# A nanobody against a Bradyrhizobium transcriptional regulator

The surface that this nanobody covers on a Bradyrhizobium transcriptional regulator is built from helices and the loops between them. Helical side chains, including lysines and a tyrosine, lie near a short loop of glycine, serine and threonine.

Target sequence: MAADDPDFASWLPVIGKSLAYLCMADAIKHDPDRFKETLPRVDFLEALGLSHEDASKAAGSTPGSVRVLKFNRDKKAKNGKKGSKKARASR

Starting nanobody: QVQLVESGGGLVQAGDSLRLSCAASGRTGSLVEMGWFRQAPGKERERVASIDGSAGITDYADSVKGRFTISRDNAKRTLYLQMNTLKPEDTAVYYCAATDFFDREYWGQGTQVTVSS

Computed backbone of the complex, before any changes:
Amino acid sequence: MAADDPDFASWLPVIGKSLAYLCMADAIKHDPDRFKETLPRVDFLEALGLSHEDASKAAGSTPGSVRVLKFNRDKKAKNGKKGSKKARASR
Amino acid sequence: QVQLVESGGGLVQAGDSLRLSCAASGRTGSLVEMGWFRQAPGKERERVASIDGSAGITDYADSVKGRFTISRDNAKRTLYLQMNTLKPEDTAVYYCAATDFFDREYWGQGTQVTVSS
Repeated sequence: MAADDPDFASWLPVIGKSLAYLCMADAIKHDPDRFKETLPRVDFLEALGLSHEDASKAAGSTPGSVRVLKFNRDKKAKNGKKGSKKARASR
Repeated sequence: QVQLVESGGGLVQAGDSLRLSCAASGRTGSLVEMGWFRQAPGKERERVASIDGSAGITDYADSVKGRFTISRDNAKRTLYLQMNTLKPEDTAVYYCAATDFFDREYWGQGTQVTVSS
């Protein structure tokens, strides 16, 4: 029964998620150019300590979508830039 | 908090096209994903298409790829499903659905789509 009852520790994730949501809203308000895209939002939230799942959702996206965005960013930054100039035009 | 209202359903012939609309109202700023589901009589409800809230990445069930297109107009807070090359097996009640940051789900009342041979 004691393990089934809420305690202070069970509220910490709820508080953390709520603060992260508010922090994201405040960050967008103060720096809208930086945070108009999804990945800068996710990077900001992960730096605060949020999991990939929670950071993706607080950024207004889904973990699956963010995974795709990160994959594309990593390929573009690594070796696709020179070879993908024409691909950029076709996107 | 979030209300979803579908429109655009009806009776059409196989091969025809139809566009469904879903008007969203209320606190839509917390939505992370929207999509279309459908349920045919005697079958489980299945996901048809989805679109991500901020990134706009789409996903489709294999049975509708190449025929259906999900899109949205953020200014009108409206989600669309363009259904081309309709088949009798597309006959179902189509539901608009959304999920917010807190994992709450919102559902419309559904709109009937009937495709006759």

All structures here are predictions, and the binding outcomes are computed from them rather than measured. Numbering runs sequentially along each chain and follows no antibody scheme. Mutations are always in the nanobody, and each variant is compared with the parent sequence, the best design up to that point.

## Around CDR1

Ser30Thr leaves predicted binding about the same. Serine only grazes target Tyr21, whereas threonine, with its extra methyl group, rests against it. The closer contact brings no clear benefit, and the parent sequence keeps serine.

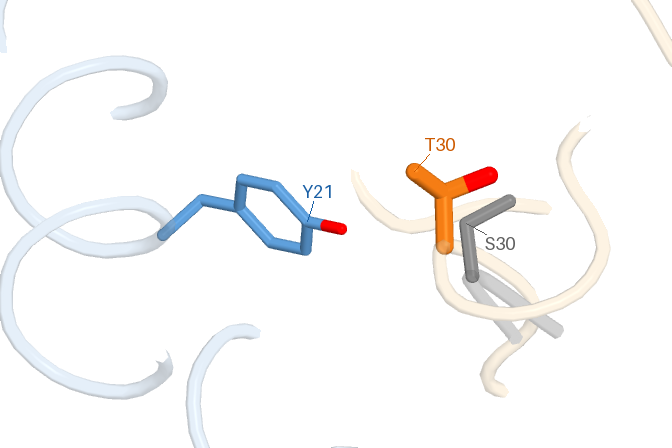
Ser30Thr beside target Tyr21, with the old side chain in gray, the new one in orange and the target in blue. Here and below, any dashes link polar atoms that lie close in one sampled model; the text counts only contacts that most of the models share.

Met34Leu scores level with the parent sequence and is not retained. Neither side chain makes a lasting contact with the target, which probably explains why this hydrophobic exchange matters so little.

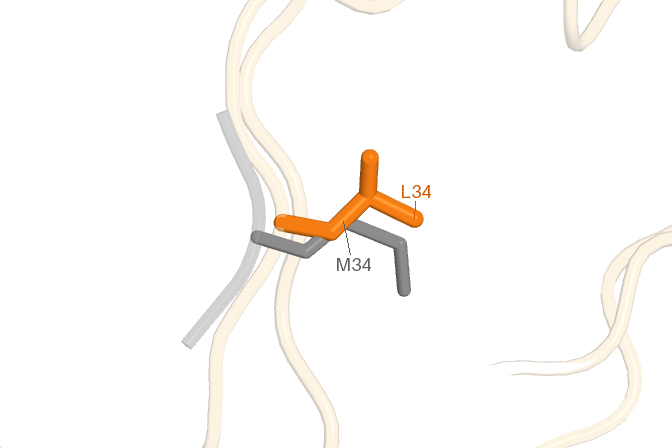
Met34Leu, with no target residue near enough to draw.

## CDR1, CDR2 and the target's glycine loop

Asp52Thr, in CDR2, is computed to be highly unfavorable. The aspartate hydrogen bonds to target Ser61 and Ser65 and to the backbone of target Thr62. With threonine, no reliable binding pose emerges. Its single hydroxyl probably cannot replace a carboxylate that accepts bonds from several directions.

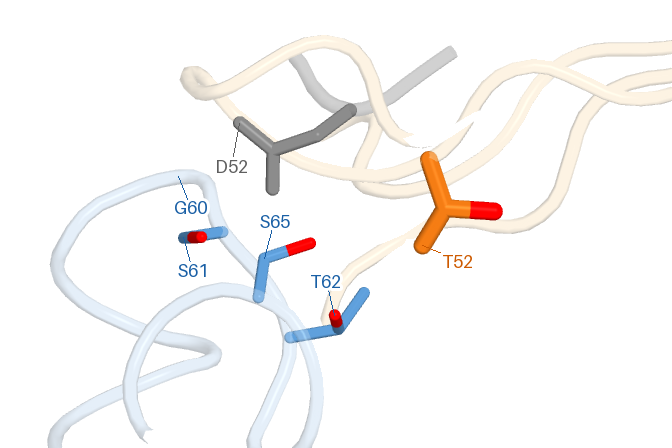
Asp52Thr with target Gly60, Ser61, Thr62 and Ser65.

With Leu31Phe + Ile57Val, predicted binding is essentially unchanged, and neither mutation is kept. Position 31 only brushes target Gly60 in either form. In CDR2, the shorter Val57 still meets target Ser65 and Leu69 but no longer reaches Val68. Nanobody Gly53 gains a backbone bond with target Gly60, while nanobody Asp52 loses its bonds to target Ser65 and the Thr62 backbone. These changes may offset one another.

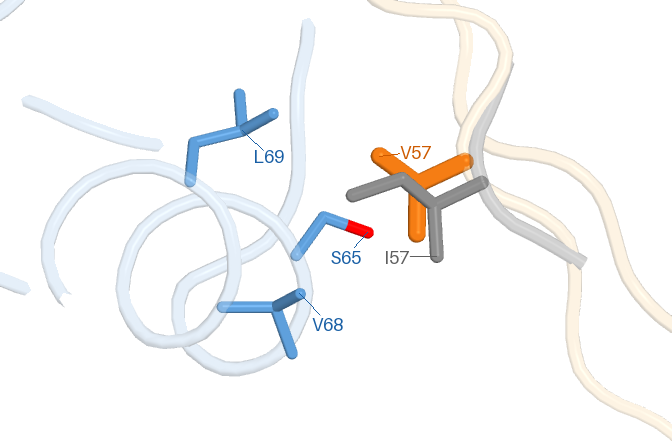
Ile57Val with target Ser65, Val68 and Leu69.

Ser30Gly + Ser54Asn is expected to be a much stronger binder and becomes the parent sequence. Gly30, like serine, hardly meets target Tyr21. In CDR2, Asn54 preserves the bonds to target Thr38 and, backbone to backbone, Gly60. It trades serine's other bonds, to the backbone of target Ala59 and Gly60, for one to Arg41. Nearby, nanobody Asp52 gains a bond to target Thr62, and the nanobody Ala55 backbone gains one to target Ser61. The longer amide plausibly improves this network, although neither mutation is tested alone.

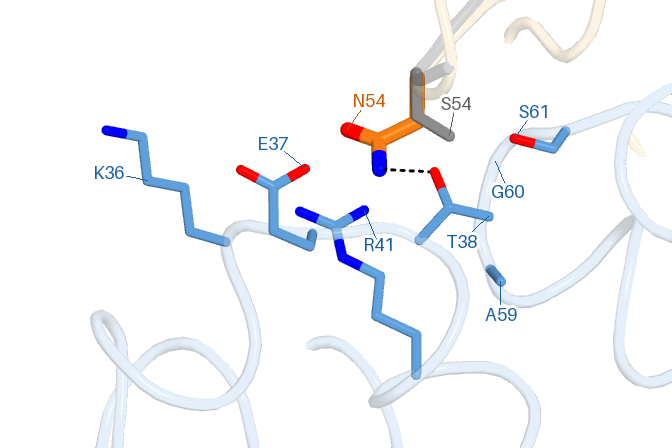
Ser54Asn among target residues including Thr38, Arg41, Ala59, Gly60 and Ser61.

Glu33Asp, in CDR1, scores below the parent sequence. Both acids lie against target Thr62, so the contacts do not explain why the shorter one does worse.

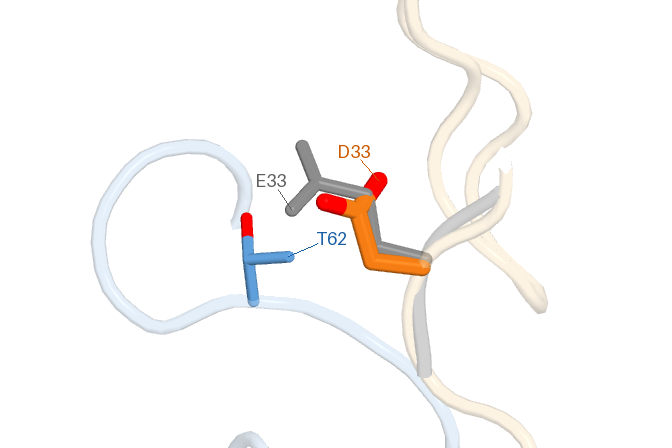
Glu33Asp beside target Thr62.

Val32Ile improves predicted binding and is carried forward. This CDR1 valine sits against target Lys57, Gly60, Ser61 and Thr62, and isoleucine keeps all but Thr62 in this model. It finds no new partner, but its extra carbon may fill the space along the loop more snugly.

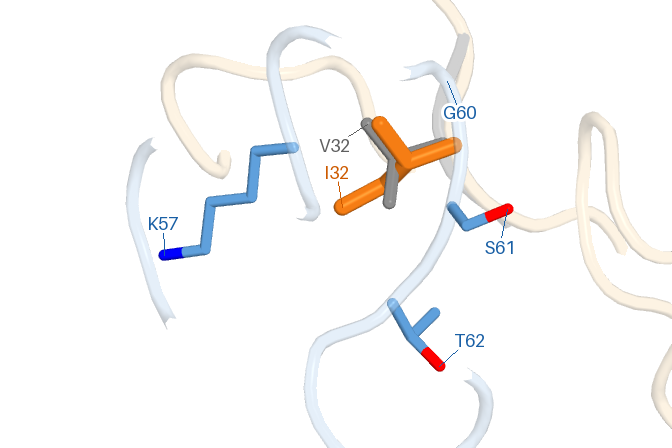
Val32Ile with target Lys57, Gly60, Ser61 and Thr62.

## CDR3, CDR1 and the target's helices

Glu33Leu + Phe101Asp scores far below the parent sequence, and its placement on the target is uncertain. Before the change, Glu33 touches target Thr62, and Phe101 in CDR3 lies against target Tyr21 and Lys57. A small acid seems a poor substitute for a ring there, even beside a lysine, but either mutation could be responsible.

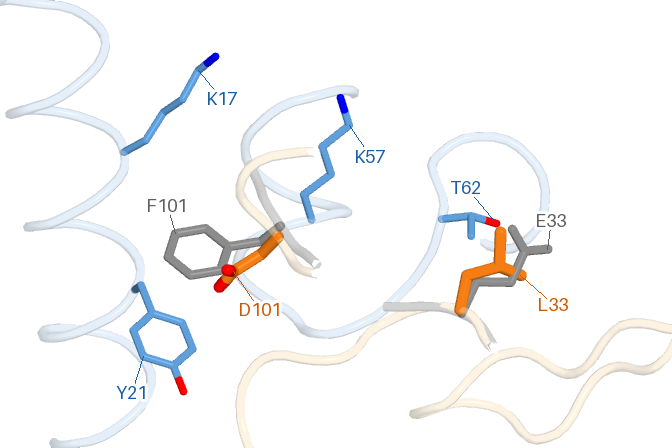
Glu33Leu + Phe101Asp laid onto the parent's pose, with target Lys17, Tyr21, Lys57 and Thr62.

Phe102Leu is computed to be favorable and joins the parent sequence. Phenylalanine contacts target Val14 and Lys17, while leucine keeps only Lys17. Its CDR3 neighbors gain contacts, however: Phe101 with target Ser18, and Asp103 with target Lys57. The smaller side chain may let the whole loop settle closer.

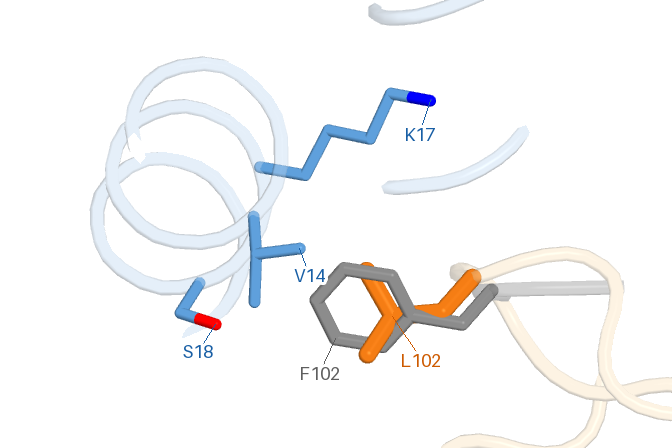
Phe102Leu with target Val14, Lys17 and Ser18.

For Gly29Val + Phe101Gly, predicted binding is sharply reduced, and the complex cannot be modelled with confidence. In the parent, the Gly29 backbone in CDR1 hydrogen bonds to target Tyr21, and Phe101 spans target Lys17, Ser18, Tyr21 and Lys57. Valine may restrict the CDR1 backbone, and glycine removes the ring entirely. The two effects cannot be separated here.

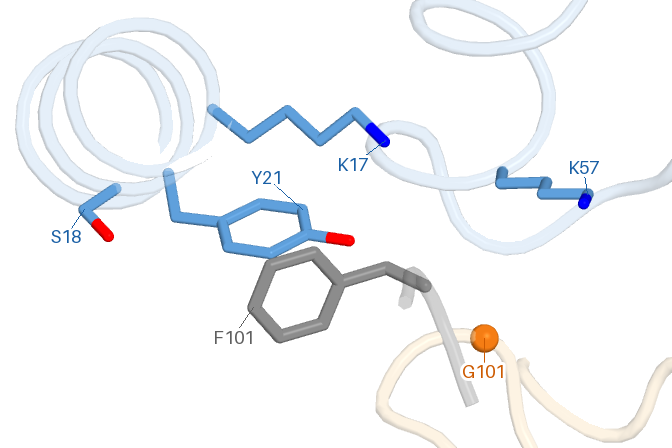
Phe101Gly with target Lys17, Ser18, Tyr21 and Lys57.

## The CDR1 and CDR2 side of the interface

Asp52Thr, now made in the current parent sequence, is again expected to be a far weaker binder. Here aspartate bonds to target Ser61, Thr62 and Ser65 as well as the Thr62 backbone, and threonine yields no trustworthy pose. The same result in two backgrounds suggests that these clustered donors suit a carboxylate.

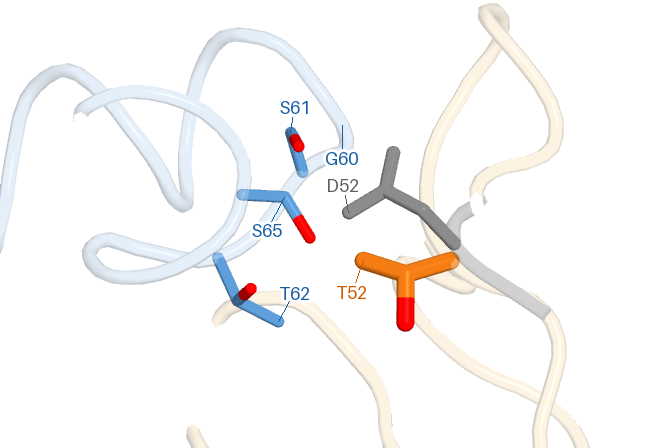
Asp52Thr beside target Gly60, Ser61, Thr62 and Ser65.

Gly30Phe reduces predicted binding. The new ring leans on target Tyr21, but nanobody Asp103 loses its packing against target Lys57. As with threonine at this position, more contact with the tyrosine brings no gain, and the bulkier ring may disturb the fit elsewhere.

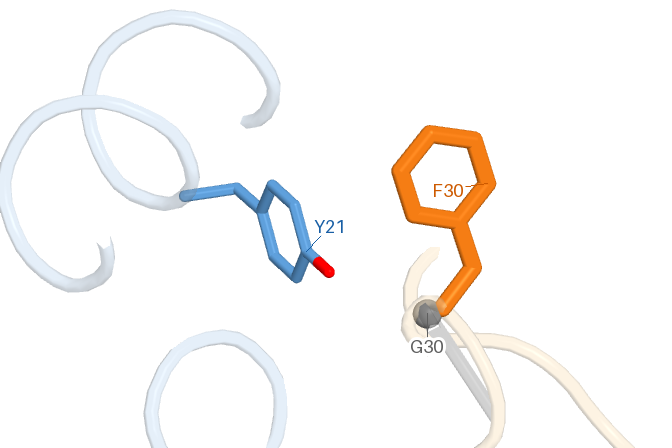
Gly30Phe beside target Tyr21.

Ala55Gly, in CDR2, is computed to be strongly unfavorable. The alanine backbone hydrogen bonds to target Thr38 and Ser61, whereas glycine holds no stable contact. Nanobody Asp52 also loses its bonds to target Thr62, and nanobody Gly29 its bond to target Tyr21, although nanobody Asn54 gains one to the target Ala59 backbone. Glycine offers the same backbone groups, so the alanine methyl probably matters by limiting flexibility and keeping them aligned.

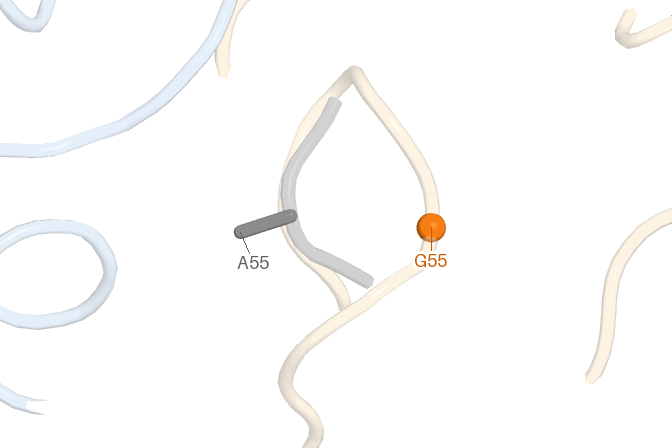
Ala55Gly with the parent laid onto the new pose and no target residue near enough to draw.

## CDR3 and CDR2 across the site

Leu102Lys is expected to be a much weaker binder. Leucine rests against target Lys17, and the variant has no dependable pose. Repulsion between the two lysines is a likely cause, along with the loss of a compact hydrophobic contact.

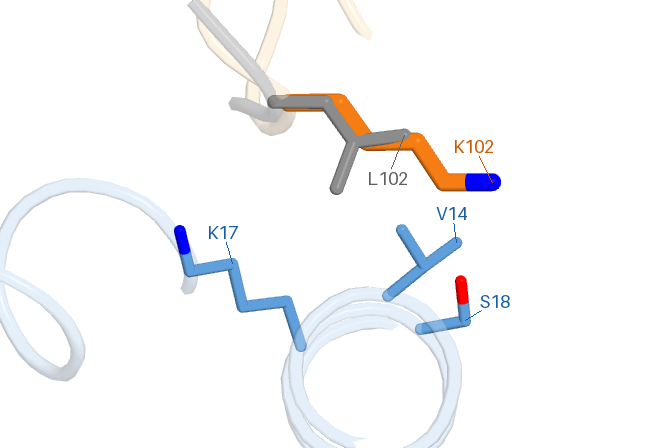
Leu102Lys laid onto the parent's pose, with target Val14, Lys17 and Ser18.

Leu102Ile scores below the parent sequence. Isoleucine only skims target Lys17, and nanobody Asp103 no longer packs against target Lys57. Since the two side chains are isomers, shape is the likely issue: branching next to the backbone may seat CDR3 less well.

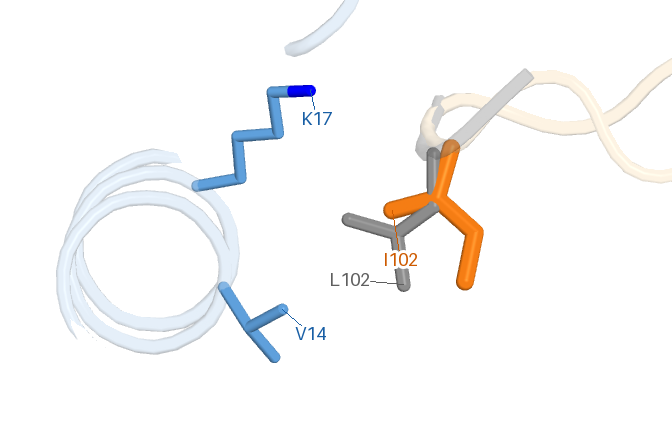
Leu102Ile with target Val14 and Lys17.

With Ala55Lys + Phe101Leu, predicted binding falls steeply, and no convincing pose is found. A long, charged residue replaces the alanine whose backbone bonds to target Thr38 and Ser61. Leucine stays hydrophobic but lacks the flat ring that lies among target Lys17, Ser18, Tyr21 and Lys57. Either change, or both, could account for the loss.

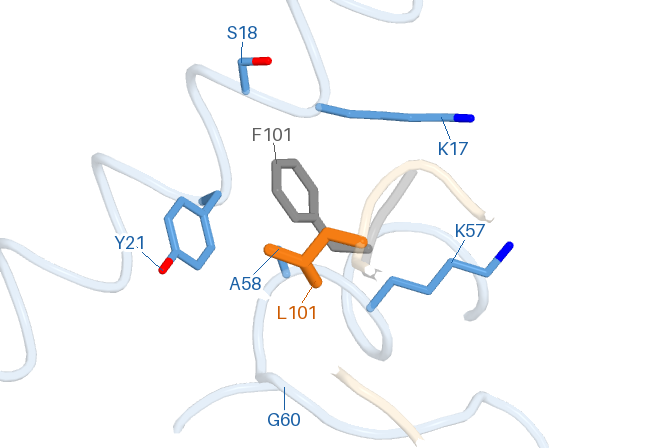
Phe101Leu laid onto the parent's pose, with target residues including Lys17, Ser18, Tyr21 and Lys57.

Asn54Asp + Leu102Phe is computed to be very unfavorable. Asp54 keeps the contacts with target Thr38 and Gly60 and forms a salt bridge with Arg41. Phe102 gives up target Lys17 and just grazes Ser18, and the backbone bonds from nanobody Gly29 and Ala55 to the target disappear. Restoring phenylalanine undoes an earlier gain, so the aspartate's share of the loss is unclear, but its salt bridge does not rescue the pair.

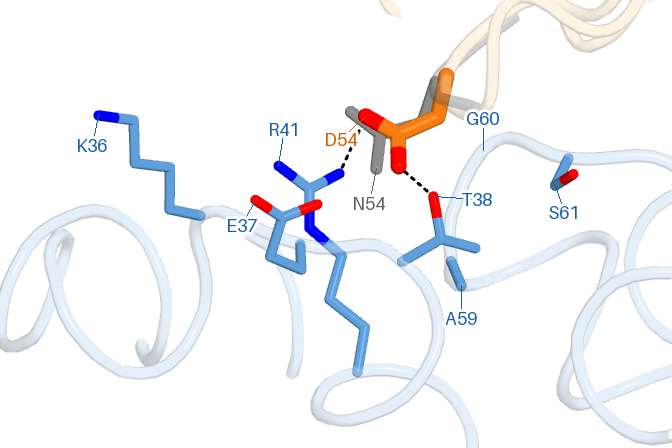
Asn54Asp among target residues including Thr38, Arg41, Gly60 and Ser61.

## The whole interface

The best design carries Ser30Gly + Val32Ile + Ser54Asn + Phe102Leu. It scores far above the starting nanobody, and its interface is predicted with confidence.

Final nanobody: QVQLVESGGGLVQAGDSLRLSCAASGRTGGLIEMGWFRQAPGKERERVASIDGNAGITDYADSVKGRFTISRDNAKRTLYLQMNTLKPEDTAVYYCAATDFLDREYWGQGTQVTVSS

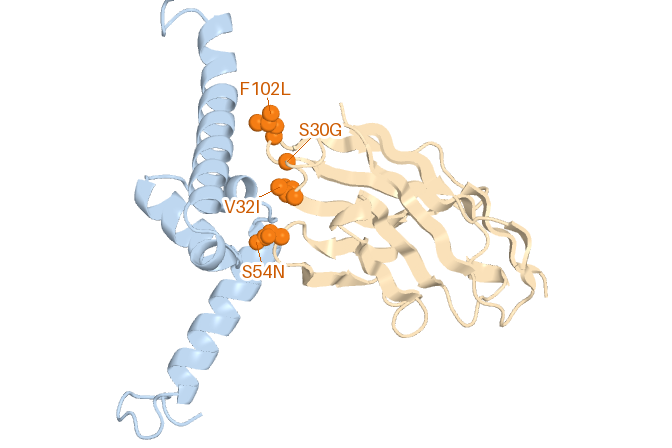
The final complex, with the target in pale blue, the nanobody in pale orange and side chains that differ from the start as orange spheres.

The predictions favor a polar CDR2 against the target's glycine loop. Nanobody Asp52 offers a carboxylate to target Ser61, Thr62 and Ser65, Asn54 offers an amide to target Thr38 and Arg41, and Ala55 contributes through its backbone.

Around this network they favor well-fitted hydrophobic side chains on the nanobody: Ile32 along the target loop, Leu102 against target Lys17 and, judging only from paired mutations, a ring at 101 by target Tyr21. Nanobody Gly29, Glu33 and Ile57 add further contacts, and Asp103 forms a salt bridge with target Lys57.

The predictions disfavor threonine at nanobody position 52, glycine at 55, phenylalanine at 30, a shorter acid at 33, and lysine, isoleucine or phenylalanine at 102. On this surface, they tend to reward a mutation when it also preserves the contacts that the other binder residues already make.